# Reshaping a Minibinder for the PID Domain of APBB1

A tryptophan lies on a strand of the PID domain of human amyloid beta precursor protein binding family B member 1 (APBB1). Around it, this target offers a proline-bearing loop and a long helix with both nonpolar and basic side chains. The binder is a three-helix protein of 67 residues.

Target sequence: FAVRSLGWVEMTEEELAPGRSSVAVNNCIRQLSYHKNNLHDPMSGGWGEGKDLLLQLEDETLKLVEPQSQALLHAQPIISIRVWGVGRDSGRERDFAYVARDKLTQMLKCHVFRCEAPAKNIATSLHEICSKIMAERRNA

Starting binder sequence: NEEAEEIIDRLIRLYERAFRKFLRNDGESRVSIISELFWLIMRLEENPEDEIDEEEIEALEKEVEEL

Predicted structure:
Amino acid sequence: FAVRSLGWVEMTEEELAPGRSSVAVNNCIRQLSYHKNNLHDPMSGGWGEGKDLLLQLEDETLKLVEPQSQALLHAQPIISIRVWGVGRDSGRERDFAYVARDKLTQMLKCHVFRCEAPAKNIATSLHEICSKIMAERRNA
Amino acid sequence: NEEAEEIIDRLIRLYERAFRKFLRNDGESRVSIISELFWLIMRLEENPEDEIDEEEIEALEKEVEEL
């Protein structure tokens, strides 16, 4: 999946309470979807704001890869993803977000990406992988 | 743990129902319910002694019905 990072927003555990996460994730998408609102953390040269990336779903892992070098910039195990979402507003159906805890800071970060294709495609692939993971664990 | 197994089965059924609704209902950001259900299922499988309040489960069920 070809995407562009829009950066990330810090989230709290309260925002991710059961039944509330959908609203919280979409608020993060709205916040970063307005290009004039700069990110809370201007990322170093890794995979931060404005960077074009390949988002790959391999080995039950969400991988962020640099397109030209194919360098792996970040690997996020899917089972460690707290929640993901897609933009629901008109004009934001190409926005994808996932929330995970940063291992270094213990901060919950909602990472938002602008997709070249509809973001629903990523969510569908994630669901297929999650279904496979659950089936394998039930058969263990 | 028999209670954890029942809760896990209940959450798996909600997950499957939510995904079927997601396939029919384009563009809804409620796809995060699917990921939330997945995360809860994985946590309970790893930590069967963790409890989820019935109120929280009922809130998730209501949200899936509203998809």

All structures and binding effects described here are computed, not measured. Each mutant is built from, and compared with, the best design so far, called the reference. Mutations are always in the binder.

## 1. Ser32→Pro and Glu36→Gln

Together, these helix 2 mutations have no appreciable predicted effect on binding. Proline gives up a hydrogen bond to the backbone of target Ser22 but rests against that residue and Gly85. Glutamine keeps the bond to target Ser21 and switches its backbone partner from Gly19 to Leu16. Gains and losses may cancel, and the starting design remains the reference.

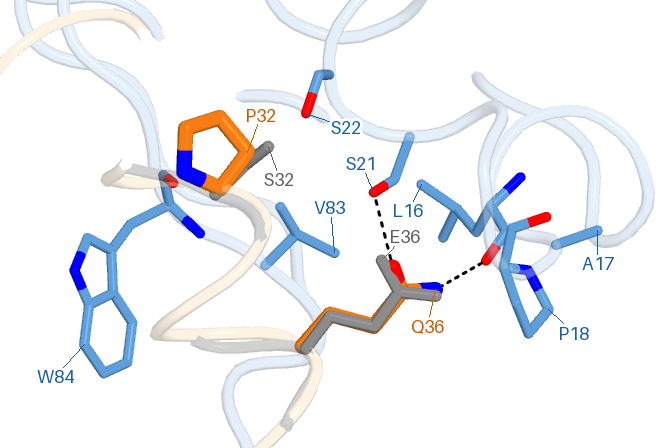
Ser32→Pro and Glu36→Gln near target Leu16, Ser21 and Ser22, with old side chains gray, new ones orange and target residues blue. Only one of the repeated predictions is pictured each time, with dashes for its possible hydrogen bonds; the text counts only contacts that most of the models share.

## 2. Glu28→Ile, Trp39→Tyr and Glu46→Asp

The computed verdict on these three helix 2 mutations is neutral. Isoleucine finds target Lys120, while tyrosine still lies against target Arg82 and aspartate preserves the salt bridge to Arg137. Two of the replacements thus repeat the old chemistry, and none is kept.

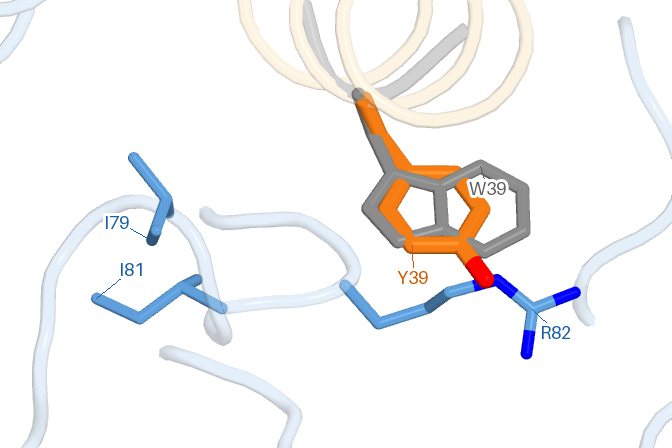
Trp39→Tyr beside target Ile79, Ile81 and Arg82.

## 3. Glu36→Gln, Glu45→Tyr and Leu60→Tyr

This combination yields a binder predicted to grip the target slightly more firmly. Gln36 again bonds to target Leu16 and Ser21, and also touches Val83. On helix 2, Tyr45 lies against target Arg137, which the glutamate only grazed; on helix 3, Tyr60 takes over leucine's contact with target Pro18. Aromatic faces suit both arginine and proline, but no single mutation can be credited. All three enter the reference.

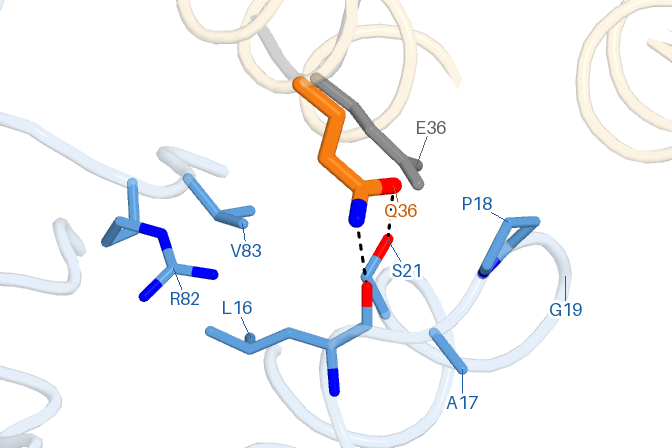
Glu36→Gln among target Leu16, Gly19, Ser21 and Val83.

## 4. Trp39→Tyr

The modelled effect of Trp39→Tyr alone, judged against the reference, is neutral. Either ring rests on target Arg82, suggesting that the smaller aromatic surface is enough. Tryptophan stays.

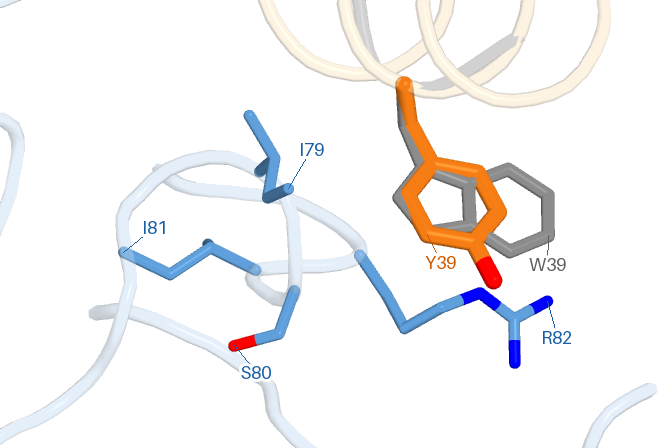
Trp39→Tyr alongside target residues Ile79 through Arg82.

## 5. Ser35→Phe, Phe38→Trp and Tyr60→Ser

For this mutant, binding is expected to fall. In the middle of helix 2, Phe35 reaches target Ile78, Ile81 and Cys130 but forfeits serine's hydrogen bond to the backbone of Trp84. Trp38 keeps most of the old ring's nonpolar partners, while Ser60 scarcely reaches target Pro18. Crowding, the missing bond or the lost packing could each be responsible. The reference is unchanged.

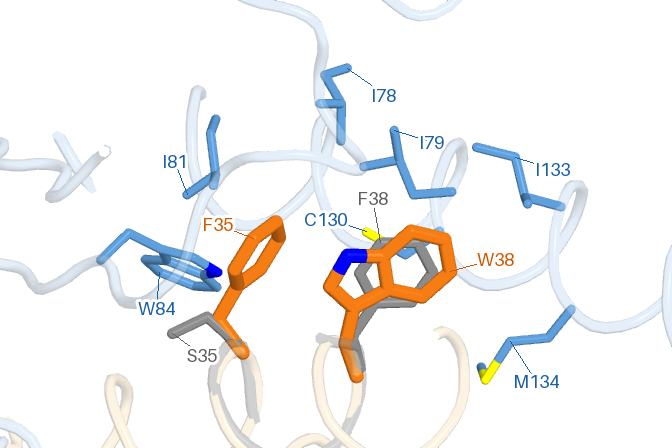
Ser35→Phe and Phe38→Trp with target Ile78, Trp84, Cys130 and Met134.

## 6. Tyr15→Phe and Phe19→Leu

This pair in helix 1 is predicted to be slightly favorable. Without its hydroxyl, residue 15 no longer bonds to target His127 and instead contacts Cys130, while retaining Met134. Leu19 touches target His127 as phenylalanine did. A wholly nonpolar ring may better suit the two sulfur-containing side chains, although the mutations are not tested separately. Both are carried forward.

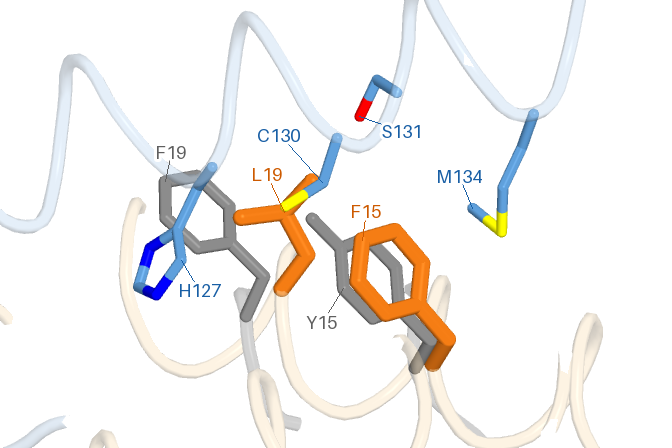
Tyr15→Phe and Phe19→Leu facing target His127, Cys130 and Met134.

## 7. Phe15→Trp, Arg30→Ala and Tyr60→Phe

The computed verdict on this mutant is stabilizing for binding. Trp15 spans target Ser131 as well as Cys130 and Met134. Ala30, on helix 2, makes no lasting contact but removes a positive charge that sat close to target Arg88. Phe60 remains on target Pro18. Broader packing and relief of repulsion are both plausible causes, and all three mutations join the reference.

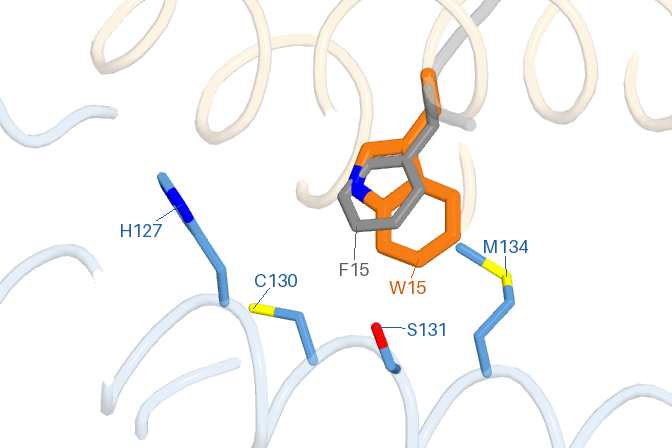
Phe15→Trp against target Cys130, Ser131 and Met134.

## 8. Arg20→His

Arg20→His yields a binder predicted to hold the target about as firmly as the reference does. Neither side chain at this helix 1 position maintains contact with the target, which probably explains the indifference. Arginine is retained.

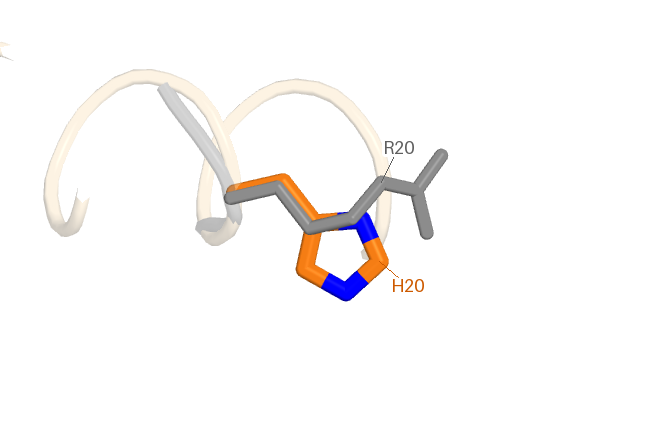
Arg20→His, with no target residue near enough to be drawn.

## 9. Glu46→Phe

The predicted effect of Glu46→Phe on binding is neutral. In the reference, this glutamate only brushes target Arg137, whereas phenylalanine settles against both Arg137 and Ile79. Losses elsewhere, including the salt bridge from binder Asp26 to target Lys120, may offset the gain. The mutation is not kept.

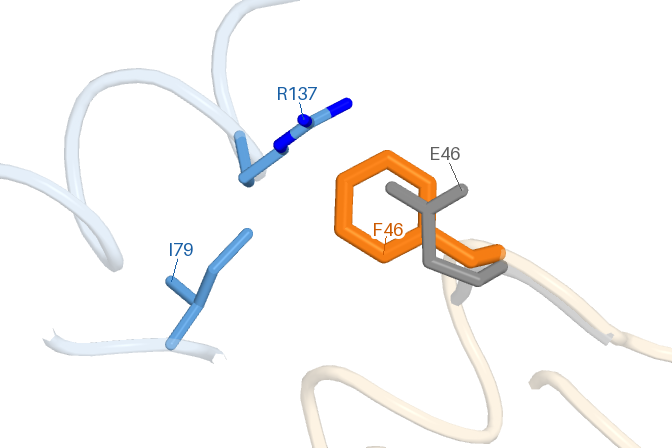
Glu46→Phe near target Ile79 and Arg137.

## 10. Ser35→Thr

For Ser35→Thr, binding is expected to fall sharply. Threonine preserves both the packing against target Val83 and Trp84 and the hydrogen bond to the Trp84 backbone, so the local contacts do not explain the result. Farther away, binder Phe22 and Asp26 lose contacts with target Thr124 and Lys120, respectively. One inference is that the extra methyl group disturbs how the helix sits against the strand. Serine stays.

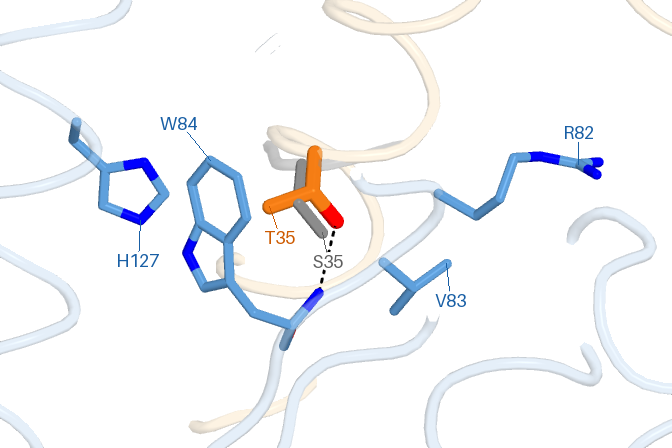
Ser35→Thr beside target Val83, Trp84 and His127.

## 11. Asp26→Gln, Ser35→Tyr and Trp39→Tyr

This set is predicted to be strongly unfavorable. Gln26, in a binder loop, loses the salt bridge to target Lys120. Tyr35 touches more of the target, but bonds to the backbone of Ile78 in place of Trp84. Tyr39 keeps target Arg82 and releases Ile81. Because Trp39→Tyr was neutral alone, and mutant 9 lost the same salt bridge without a net penalty, suspicion falls on position 35. The reference stands.

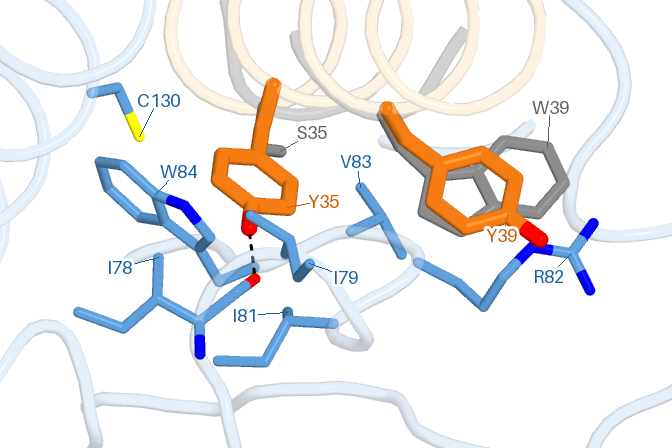
Ser35→Tyr and Trp39→Tyr with target Ile78, Ile81, Arg82 and Trp84.

## 12. Ser32→Pro

The computed verdict on Ser32→Pro alone is stabilizing for binding. Proline stays against target Ser22 while giving up hydrogen bonds to that residue and to the Trp84 backbone; elsewhere, binder Trp39 gains contact with target Ser80. These contacts offer no clear explanation, though a less polar side chain may fit better here. The same mutation was part of neutral mutant 1, so its value appears to depend on the surrounding sequence. Pro32 enters the reference.

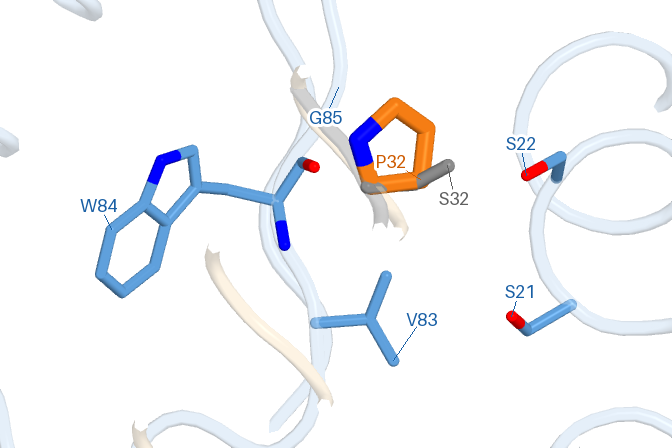
Ser32→Pro near target Ser22, Trp84 and Gly85.

## 13. Pro32→Tyr

Pro32→Tyr yields a binder with about the same predicted grip. Besides target Ser22, tyrosine reaches Val25, Val83, Gly85 and Arg88, and forms hydrogen bonds to Asn26 and the Val86 backbone. The cost of immobilizing and desolvating a large side chain may absorb these gains. Proline is retained.

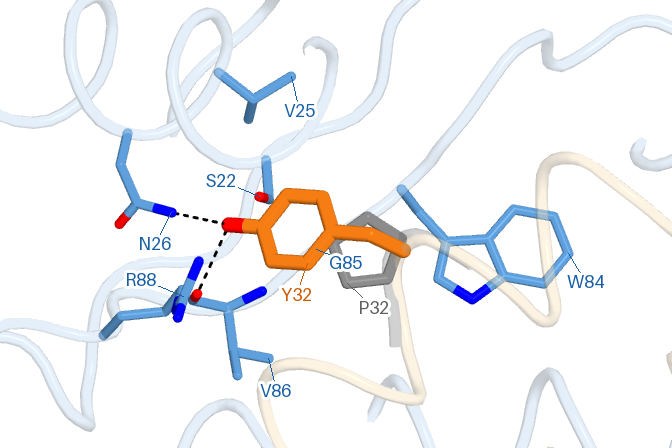
Pro32→Tyr among target Ser22, Val25, Asn26, Val86 and Arg88.

## 14. Gln36→Tyr

The modelled effect of Gln36→Tyr, judged against the reference, is neutral. Tyrosine keeps the hydrogen bond to the backbone of target Leu16 and exchanges the bond to Ser21 for packing against Leu16, Pro18 and Ser21. The trade seems even, and glutamine stays.

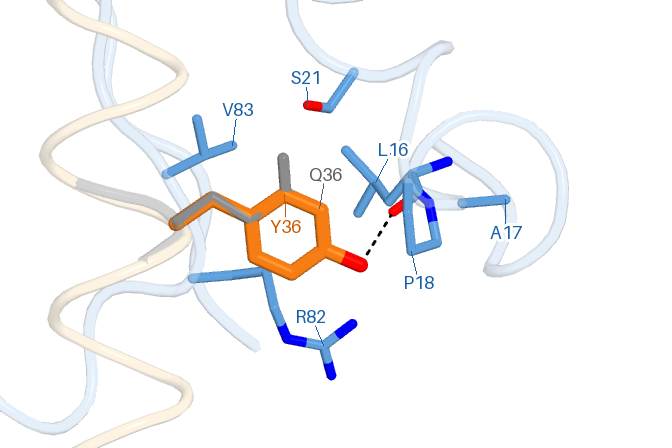
Gln36→Tyr beside target Leu16, Pro18 and Ser21.

## 15. Val31→Ile, Met42→Gln and Tyr45→Asp

For these helix 2 mutations, binding is expected to decline. Ile31 trades target Gly85 for Val86 and His127. The polar Gln42 keeps target Ile79 but loses Met134 and Arg137. Asp45 adds a salt bridge to target Arg137, while binder Ile12 and Glu16 lose hold of target Arg138. Lost packing may outweigh the new charge pairing, though the individual effects cannot be separated. None is kept.

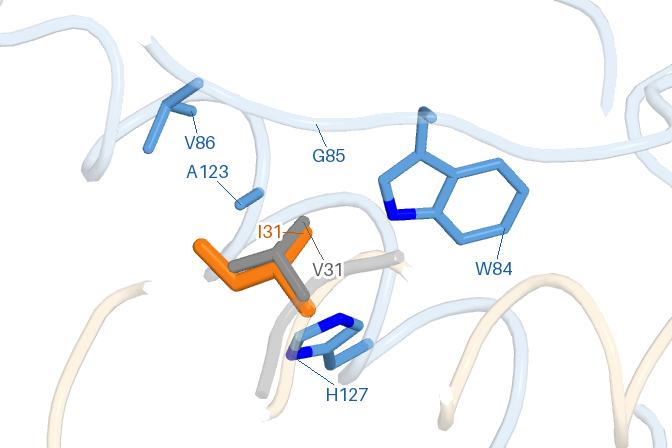
Val31→Ile with target Trp84, Gly85, Val86, Ala123 and His127.

## 16. Trp39→Tyr, Glu46→Trp and Glu56→Trp

These mutations have essentially no predicted effect. Tyr39 retains target Arg82 but leaves Ser80 and Ile81, and Trp46 finds no consistent partner. On helix 3, Trp56 adds target Ala17 to the existing Pro18 contact. Extra aromatic bulk appears to offer little here, and the reference is unchanged.

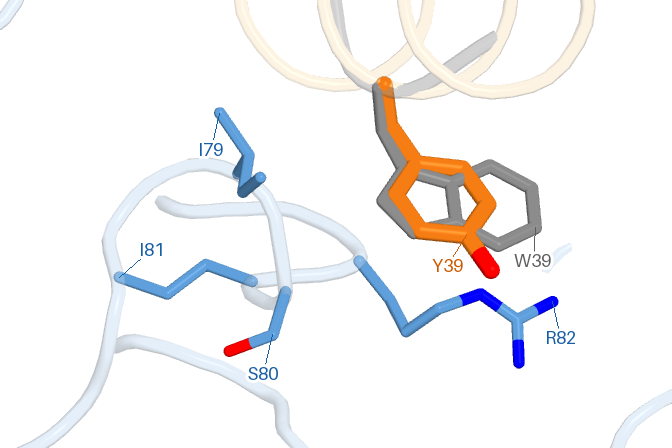
Trp39→Tyr near target Ser80, Ile81 and Arg82.

## 17. Gln36→Thr

The computed verdict on Gln36→Thr is neutral. The shorter threonine loses the hydrogen bonds to target Leu16 and Ser21 and only skims Ser21, Arg82 and Val83. Those bonds probably contribute little overall, perhaps because water can replace them. Glutamine remains.

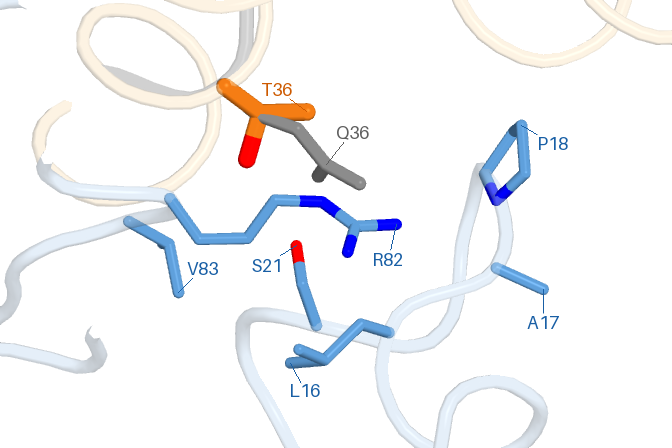
Gln36→Thr near target Leu16, Ser21, Arg82 and Val83.

## What the target wants from a binder

The best design is mutant 12, which differs from the start by Tyr15→Trp, Phe19→Leu, Arg30→Ala, Ser32→Pro, Glu36→Gln, Glu45→Tyr and Leu60→Phe. Its predicted binding is far better than that of the starting design, although confidence in the modelled interface is only moderate.

Final binder sequence: NEEAEEIIDRLIRLWERALRKFLRNDGESAVPIISQLFWLIMRLYENPEDEIDEEEIEAFEKEVEEL

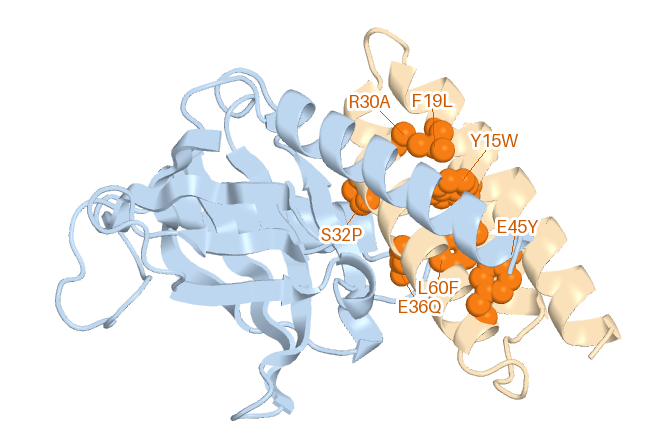
The final complex, with the target pale blue, the binder pale orange and side chains that differ from the start shown as orange spheres.

The predictions favor a helix lying against the target strand, with a small serine at binder position 35 bonded to the backbone of target Trp84. Nearby, position 32 does better with proline than serine in the later design, and tyrosine serves about as well. Position 39 accepts tryptophan or tyrosine against target Arg82, while position 36 tolerates glutamine, tyrosine or threonine.

Around target Cys130, Met134 and Arg137, the favored design supplies nonpolar and aromatic side chains through binder Trp15, Phe38, Ile41, Met42 and Tyr45. It also sets binder Phe60 against target Pro18 and leaves position 30 uncharged. These preferences are less certain, because they rest on combined mutations or on contacts alone.

The predictions argue most strongly against enlarging binder Ser35, even by a methyl group. More tentatively, they discourage a positive charge near target Arg88 and the replacement of packing residues at binder positions 42, 45 and 60 with more polar ones. They do not reliably reward a larger side chain merely for touching more of the target.